# Antibody Replacements at the Surface of CheW

The target was the purine-binding chemotaxis protein CheW from a Clostridia bacterium.

Target sequence: MEQFVVFKLGQEEYGLDILKVQEIIRPFKPVKLPNSPDYVLGIIDLREEIIPIIDLKRFLNLGSLAETEETRIIVLKQNEHALGILVDEVEEVLRIDQQKITSSGDFEHNLNKEFIYGIAKVEGRLIVLLDLATVI

The starting binder was an antibody Fv, with heavy-chain residues marked H:, light-chain residues marked L:, and each chain numbered sequentially.

Starting sequence: VH: QVQLVQSGAEVKKPGASVKVSCKASGFNLTSIDIHWVRQAPGQRLEWMGWIIHFPNEIIYDAKFQGRVTITRDTSASTAYMELSSLRSEDTAVYYCARMDLSFLLLPVWGQGTLVTVSS VL: DIVMTQSPDSLAVSLGERATINCKSSQSLYDEESKLNFLAWYQQKPGQPPKLLIYWGSKRASGVPDRFSGSGSGTDFTLTISSLQAEDVAVYYCKQVFNGNTFGGGTKVEIK

Predicted complex (target, then binder):
């Protein structure tokens, strides 16, 4: 992992491996599914592909997302599976040297550590790097 | 990668309770929905209930309401299913399974725990 | 409460031949808004936990061979194994996820 799509959940910055990102789109209103957990917003039809959409903030127990003009869906793909995650804002694509990535060690965070690839400090920014492979 | 490891087989007498554990490796159970399913010998799979990681809600199948208790221990990355007032017909293999975010799919199952209820 | 009924209870099929398993629900599993059927198929080999094969009625899970296909809509669903292999000997279950979670009674598939 070398380049990351940087995005926000609330005021905190997060990153995902760009190789796992299929595309970034403006939100469609998802179709809510029966019998689904609250963090599952529903599905969208993206060029004849049915993609489930989750509120990533709610999934990670970081509160609830309030949709704004900055809200985006990051479409993740692994193998033949796609998953859309709703995020507050997408910032940039950033190259981060592996030497600047540490485990979640001493940093106190409520986030499930199995989703954390590492933590990067870049030019005064603290970026939590996620690995959602086990989710997709 | 992601695995669910359940506690070992148990033998119980009628009227007792059993508590089956399901330990996750590769993820933390507090962030993932876990389902419990049982299978009596030669019988169909029966869904028992699930624990939703947020808002940390537990839903039971009506058949088991009042006898089953599903819990988890975040510090141990372990989910539990407790079944009380055991009867011989509760003899079954009990499974935990992780829900996939691709919706309502159970792609990851524990190895199963045989609970035998006999006098 | 949704009742799931599978047929037949058991099925013997020669290697390389087609196996057909039916599943009927007491209520429609079709969601008008999503246009999806909330039915899954699982395979269970002796001594193993179930393995997901098919979801949304017809979509193949990752790593599942092309010989497995799901069809049907609403209340009537079919799992087809187009060319039975020795490793396909198992019990097959349908499961509804439209309202609650309910497995069918299972269909045992054997080599004739």
């Amino acid at each position: 992992m070398e380049q990351f799509v940087v995005f926000k959940l609330g005021q905190e910055e997060y990153g995902l491996d760009i190789l796992k990102v299929q595309e970034i789109i403006r939100p469609f209103k998802p179709v809510k599914l029966p019998n689904s957990p609250d963090y599952v917003l529903g599905i969208i039809d993206l060029r004849e592909e049915i993609i489930p959409i989750i509120d990533l903030k709610r999934f990670l127990n970081l509160g609830s997302l309030a949709e704004t003009e900055e809200t985006r869906i990051i479409v993740l793909k692994q193998n033949e599976h796609a998953l859309g995650i709703l995020v507050d804002e997408v910032e940039e694509v950033l190259r981060i040297d592996q030497q600047k990535i540490t485990s979640s060690g001493d940093f106190e965070h409520n986030l499930n550590k199995e989703f954390i690839y590492g933590i990067a400090k870049v030019e005064g920014r603290l970026i939590v790097l996620l690995d959602l492979a086990t989710v997709i | 990668q992601v695995q669910l490891v359940q506690s070992g087989a148990e033998v119980k007498k009628p009227g007792a309770s059993v508590k089956v554990s399901c330990k996750a490796s590769g993820f933390n159970l507090t962030s993932i929905d876990i389902h419990w399913v049982r299978q009596a010998p030669g019988q169909r799979l029966e869904w028992m209930g699930w624990i939703i990681h947020f808002p940390n809600e537990i839903i039971y199948d009506a058949k088991f309401q009042g006898r089953v208790t599903i819990t988890r221990d975040t510090s141990a990355s372990t989910a539990y299913m407790e079944l009380s007032s055991l009867r011989s017909e509760d003899t079954a293999v009990y499974y935990c399974a992780r829900m996939d975010l691709s919706f309502l799919l159970l792609p990851v199952w524990g190895q199963g725990t045989l609970v035998t209820v006999s006098s | 409460d949704i009742v799931m009924t599978q047929s037949p209870d058991s099925l013997a099929v020669s290697l390389g031949e087609r196996a057909t398993i039916n599943c009927k629900s007491s209520q429609s599993l079709y969601d008008e808004e999503s246009k999806l059927n909330f039915l899954a198929w699982y395979q269970q080999k002796p001594g193993q936990p179930p393995k997901l094969l098919i979801y949304w009625g017809s979509k193949r899970a990752s790593g599942v061979p092309d010989r497995f296909s799901g069809s049907g809509s609403g209340t009537d669903f079919t799992l087809t194994i187009s060319s039975l292999q020795a490793e396909d000997v198992a019990v097959y279950y349908c499961k509804q996820v439209f309202n609650g979670n309910t497995f069918g009674g299972g269909t045992k598939v054997e080599i004739k």

Every structure and every effect on binding reported here was computed; none was measured.

## CDR-H3 near Y39 and T134

Trial 1 made the replacement H:L101N. In the parent sequence, H:L101 sat in CDR-H3 and packed against the target's Y39. Against the target, the H:L101N form was predicted to perform far worse than the parent sequence, which was retained. The variant could not be placed reliably, so no new contacts could be read. A likely reason is that polar asparagine was a poor substitute for a greasy side chain beside an aromatic ring.

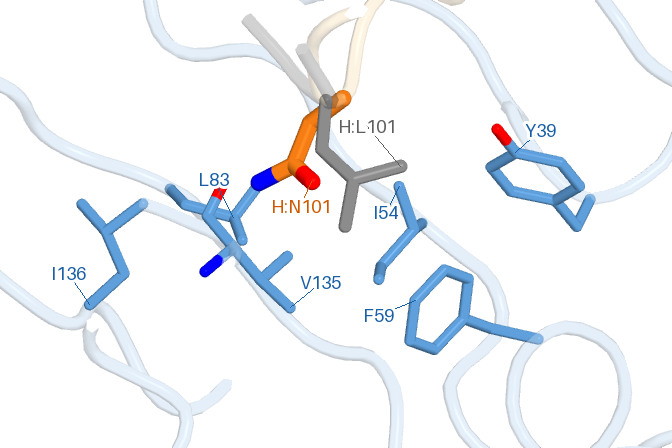
H:L101N laid onto the earlier design's pose, with the old side chain in gray, the new one in orange and the target's Y39, F59, L83 and V135 among the residues in blue. The close-ups each come from a single predicted structure, whose polar contacts are dashed; the text counts only contacts that most of the models share.

Trial 2 made the replacement H:R98F, also in CDR-H3. The side chain of H:R98 had hydrogen-bonded to the backbone of the target's T134. Applied to this binder, H:R98F was predicted to be strongly detrimental to binding the target, and the parent sequence stayed in place. The model gave no dependable position for the new side chain. Phenylalanine cannot form a side-chain hydrogen bond, so loss of that polar link probably contributed.

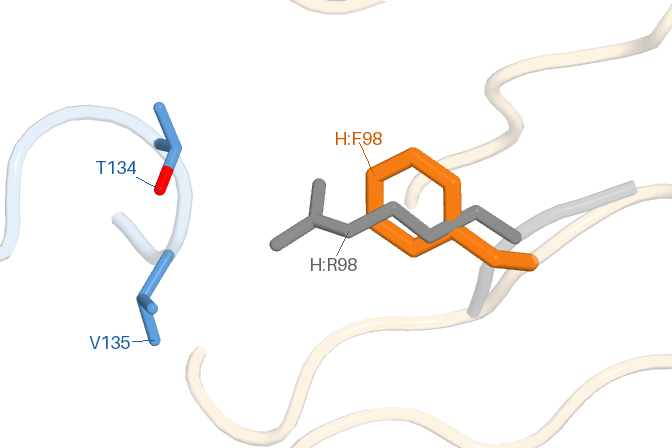
H:R98F laid onto the earlier design's pose, beside the target's T134 and V135.

## CDR-H1 near Y39 and F115

Trial 3 combined H:F27K with H:D33W, both in CDR-H1. H:F27 had made no lasting contact with the target, whereas H:D33 had hydrogen-bonded to the target's Y39. With H:F27K and H:D33W, predicted binding came out far weaker than for the parent sequence, which was kept. Neither new side chain settled into a trustworthy position. Exchanging a small acid for a bulky, uncharged ring may have cost the bond to Y39, but the two replacements were not separated, so the loss cannot be assigned to either.

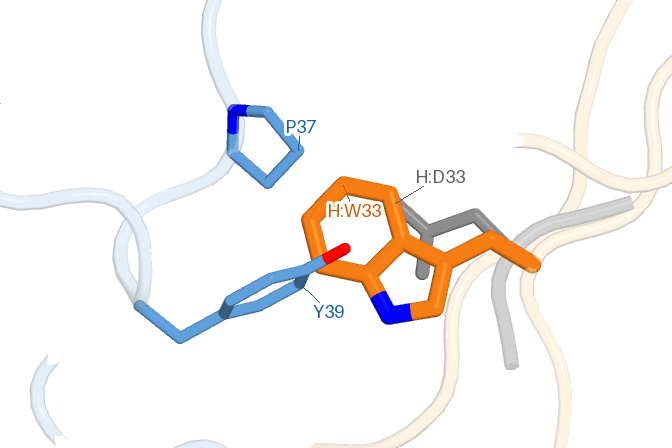
H:D33W laid onto the earlier design's pose, beside the target's P37 and Y39.

Trial 4 made the replacement H:S31T in CDR-H1, where H:S31 had packed against the target's F115. In the H:S31T variant, the predicted interaction with the target was weakened, and the parent sequence was unchanged. The new threonine had no reliable modelled position. Threonine keeps serine's hydroxyl and adds only a methyl group, so the contacts did not explain the result.

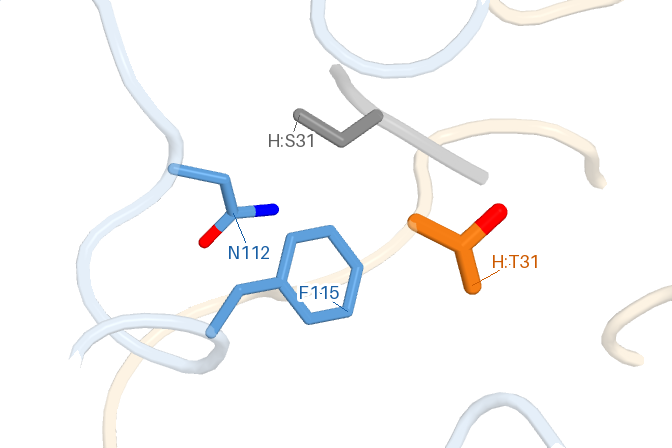
H:S31T laid onto the earlier design's pose, beside the target's N112 and F115.

## CDR-L1 near P34, and CDR-H1 with CDR-H2

Trial 5 made the replacement L:D31H in CDR-L1. L:D31 had rested against the target's P34. What happened to predicted binding with L:D31H was that it went up, and the variant became the parent sequence. L:H31 still packed against P34. The likely benefit was the exchange of a charged acid for an aromatic ring, which is better suited to a nonpolar proline.

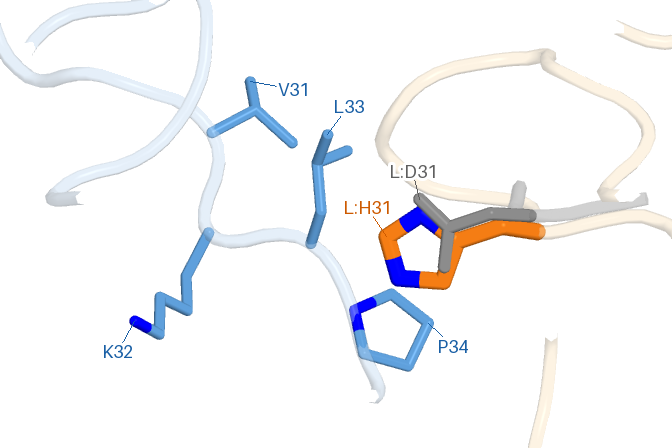
L:D31H beside the target's V31, K32, L33 and P34.

Trial 6 combined H:S31P in CDR-H1 with H:F54N in CDR-H2. In the new parent sequence, H:S31 no longer held a steady target contact, while H:F54 packed against the target's R58 and N61. Against the target, the form carrying H:S31P and H:F54N was predicted to perform better than the parent sequence, and it was carried forward. H:P31 now packed against the target's E114 and F115. The side chain of H:N54 hydrogen-bonded to the backbone of R58 and still touched N61. Asparagine's polarity plausibly suited this spot, but the pair was tested only together, and the gain belongs to neither alone.

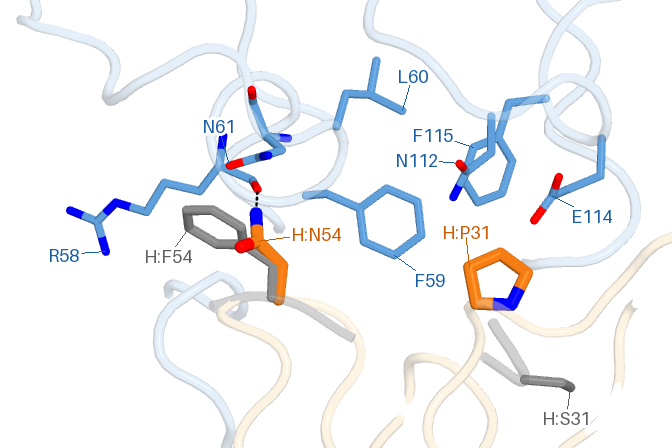
H:S31P and H:F54N beside the target's R58, N61, E114 and F115.

## CDR-H3 near Y39 and P52

Trial 7 returned to CDR-H3 with the replacement H:L101V. In this parent sequence, H:L101 packed against the target's Y39, F59, L83 and V135. Applied to this binder, H:L101V was predicted to be neutral for binding the target, and the parent sequence was retained. H:V101 kept Y39 and V135 but lost F59 and L83, and elsewhere L:E33 lost its packing on the target's V31. Valine is shorter than leucine but still nonpolar, which may be why binding was expected to hold.

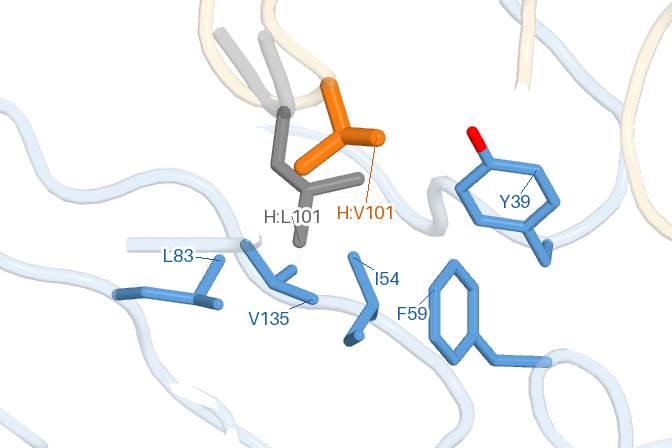
H:L101V beside the target's Y39, F59, L83 and V135.

Trial 8 made the replacement H:S102L, also in CDR-H3, where H:S102 had only grazed the target's P52. With H:S102L, predicted binding came out about equal to the parent sequence, which stayed in place. H:L102 packed more fully against P52. Leucine's larger nonpolar surface probably accounts for the added contact, but the contact brought no predicted gain.

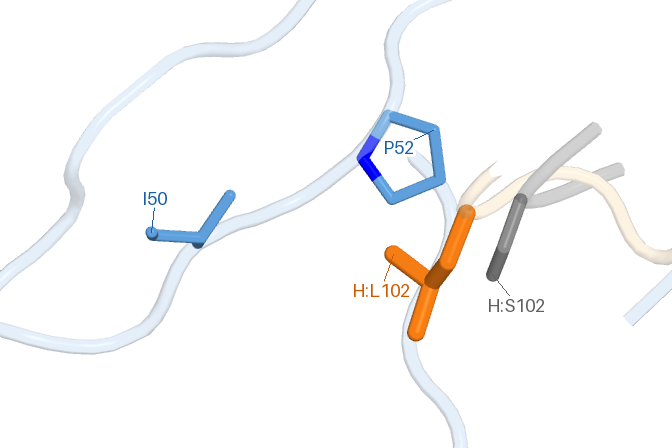
H:S102L beside the target's I50 and P52.

## CDR-H2, CDR-H1 and the light chain near F59 and P34

Trial 9 combined H:H53F in CDR-H2 with L:F98I in CDR-L3. The side chain of H:H53 had hydrogen-bonded to the backbone of the target's F59 and packed against F59 and F115; L:F98 had packed against the target's P34. In the variant with H:H53F and L:F98I, the predicted interaction with the target was preserved, and the parent sequence was kept. H:F53 lost the hydrogen bond but still packed against both phenylalanines, and L:I98 still packed against P34. The retained nonpolar contact may have offset the lost bond, though the pair was not separated.

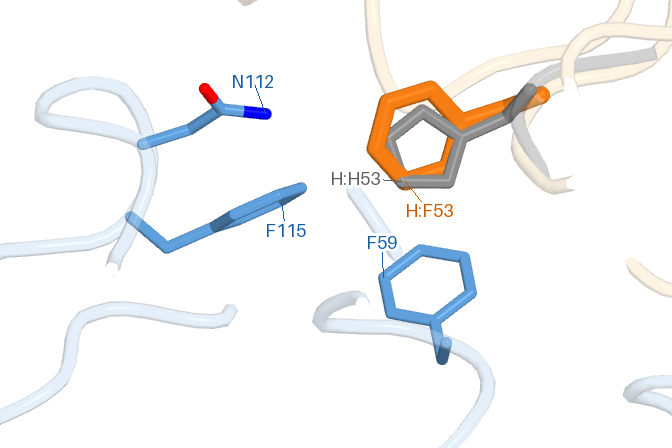
H:H53F beside the target's F59, N112 and F115.

Trial 10 combined H:I32L in CDR-H1 with L:F38L in CDR-L1. H:I32 had packed against the target's F59 and F115, and L:F38 against its L33 and P34. What happened to predicted binding with H:I32L and L:F38L was that it stayed about the same, and the parent sequence was unchanged. H:L32 held no steady contact, L:L38 kept only P34, and L:F98 lost its packing on P34. These losses did not explain why the prediction held steady.

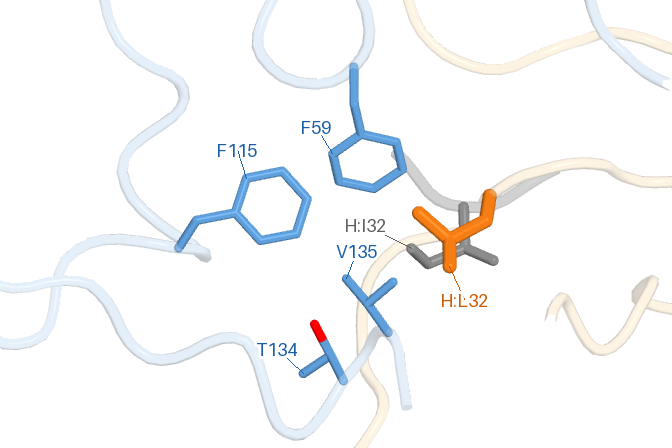
H:I32L beside the target's F59, F115, T134 and V135.

## Light-chain loops near V31 and N35

Trial 11 made the replacement L:S34M in CDR-L1, where L:S34 had lightly touched the target's V31, L33 and I43. Against the target, the L:S34M form was predicted to perform far worse than the parent sequence, which was retained. L:M34 packed against V31 and I43, but two CDR-L3 contacts disappeared: the backbone hydrogen bond from L:V97 to the target's N35 and the packing of L:F98 on P34. The much larger side chain probably disturbed its surroundings, at a greater cost than its own new contacts could repay.

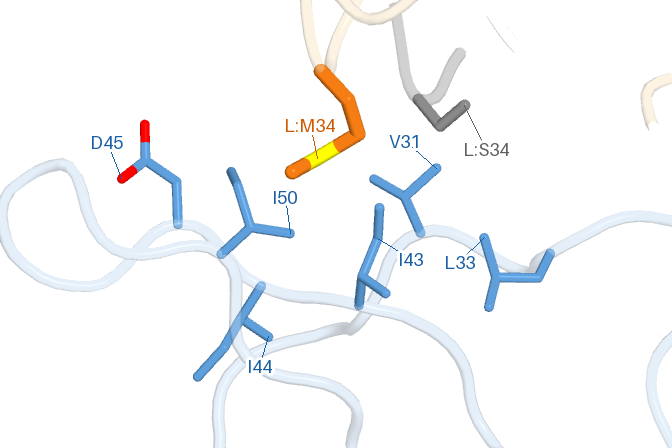
L:S34M beside the target's V31, L33, I43 and I50.

Trial 12 made the replacement L:V97S in CDR-L3. The backbone of L:V97 had hydrogen-bonded to the target's N35. Applied to this binder, L:V97S was predicted to be beneficial for binding the target, and it was carried forward. L:S97 kept the same backbone bond, and away from the replacement, L:S62 in CDR-L2 gained a hydrogen bond to the target's E80. The serine side chain itself gained no listed contact, so the cause of the improvement remained unclear.

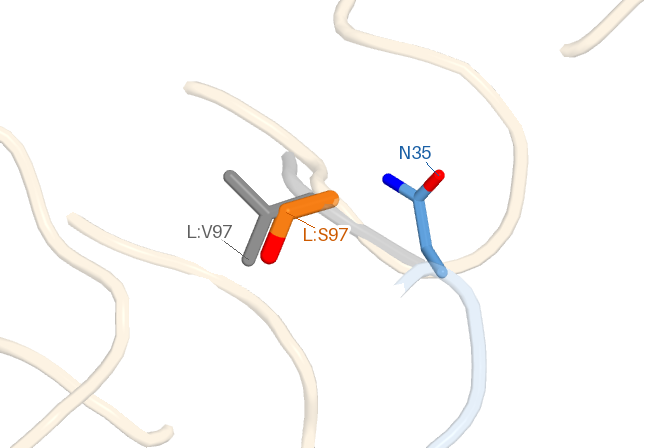
L:V97S beside the target's N35.

## CDR-H1 near E114 and T134

Trial 13 made the replacement H:N28T in CDR-H1, where H:N28 had held no steady target contact. With H:N28T, predicted binding came out about equal to the parent sequence, which stayed in place. H:T28 only skimmed the target's E114 and T134, and the bond from L:S62 to E80 was lost. Both side chains are small and polar, and neither was firmly engaged, which fits the small effect.

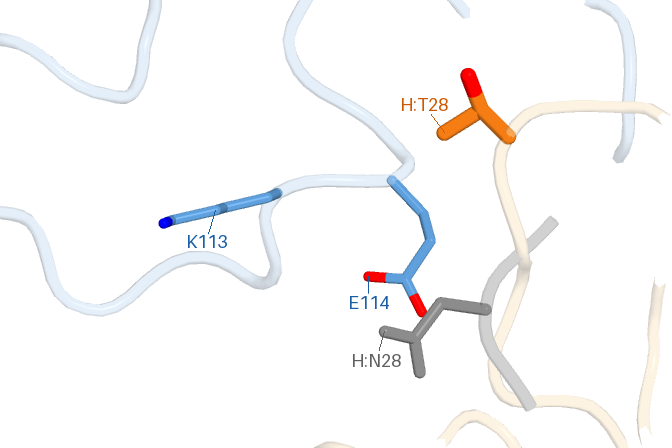
H:N28T with the old binder laid onto the new pose, beside the target's K113 and E114.

Trial 14 made the replacement H:T30L in CDR-H1. H:T30 had hydrogen-bonded to the target's E114 and packed against it. In the H:T30L variant, the predicted interaction with the target was about as strong as before, and the parent sequence was kept. H:L30 made no steady contact. Leucine's side chain cannot hydrogen-bond, which accounts for the lost bond but not for the unchanged prediction.

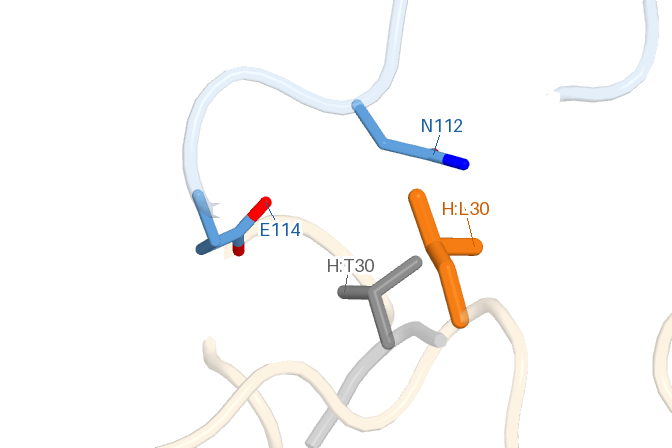
H:T30L beside the target's N112 and E114.

Trial 15 made the replacement H:N28S at the CDR-H1 position examined in trial 13. H:N28 again began without a steady contact. What happened to predicted binding with H:N28S was that it stayed about the same, and the parent sequence was unchanged. H:S28 made only a faint contact with the target's T134. As with threonine, a small polar side chain at this loosely engaged position made little difference.

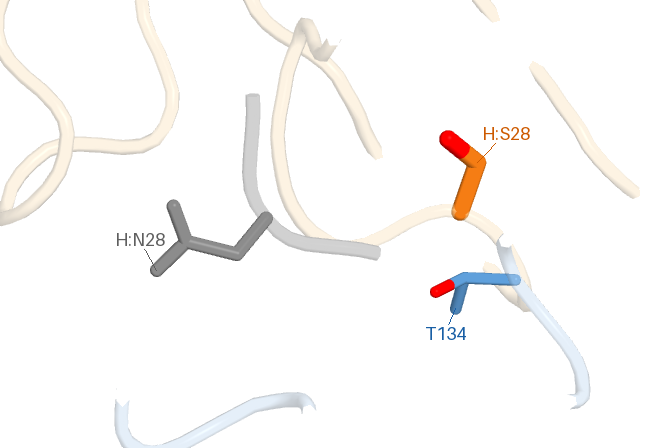
H:N28S with the old binder laid onto the new pose, beside the target's T134.

## The complete interface

The best design carried H:S31P, H:F54N, L:D31H and L:V97S. Its predicted binding was far better than that of the starting sequence, although its modelled interface earned only moderate confidence. The contacts seen for H:P31 and H:N54 in trial 6 were not among those of the final model, so their role remained uncertain.

Final sequence: VH: QVQLVQSGAEVKKPGASVKVSCKASGFNLTPIDIHWVRQAPGQRLEWMGWIIHNPNEIIYDAKFQGRVTITRDTSASTAYMELSSLRSEDTAVYYCARMDLSFLLLPVWGQGTLVTVSS VL: DIVMTQSPDSLAVSLGERATINCKSSQSLYHEESKLNFLAWYQQKPGQPPKLLIYWGSKRASGVPDRFSGSGSGTDFTLTISSLQAEDVAVYYCKQSFNGNTFGGGTKVEIK

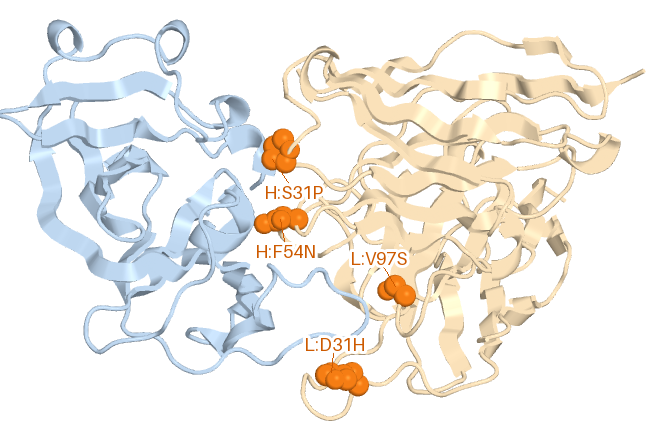
The whole final complex, with the target in pale blue, the binder in pale orange and the side chains that differ from the start as orange spheres.

## What this target wants from a binder

The predictions favored a nonpolar side chain at H:101, against the target's Y39 and V135: leucine and valine were about equal, while asparagine was far worse. They also favored keeping arginine at H:98, where its side chain reached the backbone of T134; phenylalanine was the only alternative tried. Aspartate at H:33, bonded to Y39, appeared worth keeping, although its replacement was tested only alongside H:F27K.

On the light chain, histidine was favored over aspartate at L:31, beside P34. A small residue was favored at L:34, where methionine's bulk coincided with lost contacts to N35 and P34. Serine was favored over valine at L:97, whose backbone bonded to N35 in either case.

At H:31, threonine was unfavorable, while proline was favored only in combination with H:F54N. Positions H:28, H:30 and H:102 tolerated the replacements tried. So did the pairs at H:53 with L:98 and at H:32 with L:38, though single effects there could have cancelled. H:W50, H:I52 and H:M99 against P37, and L:W56 against I50, formed further nonpolar contacts in the final model but were never varied, so their importance is untested.

Overall, the predictions favored nonpolar or aromatic side chains over the target's prolines and Y39, and polar groups kept where they bonded to T134 and Y39. They advised against a polar residue at H:101 and against added bulk at L:34. An extra contact alone was a poor guide: H:S102L gained one without predicted benefit, and H:T30L lost one without predicted harm.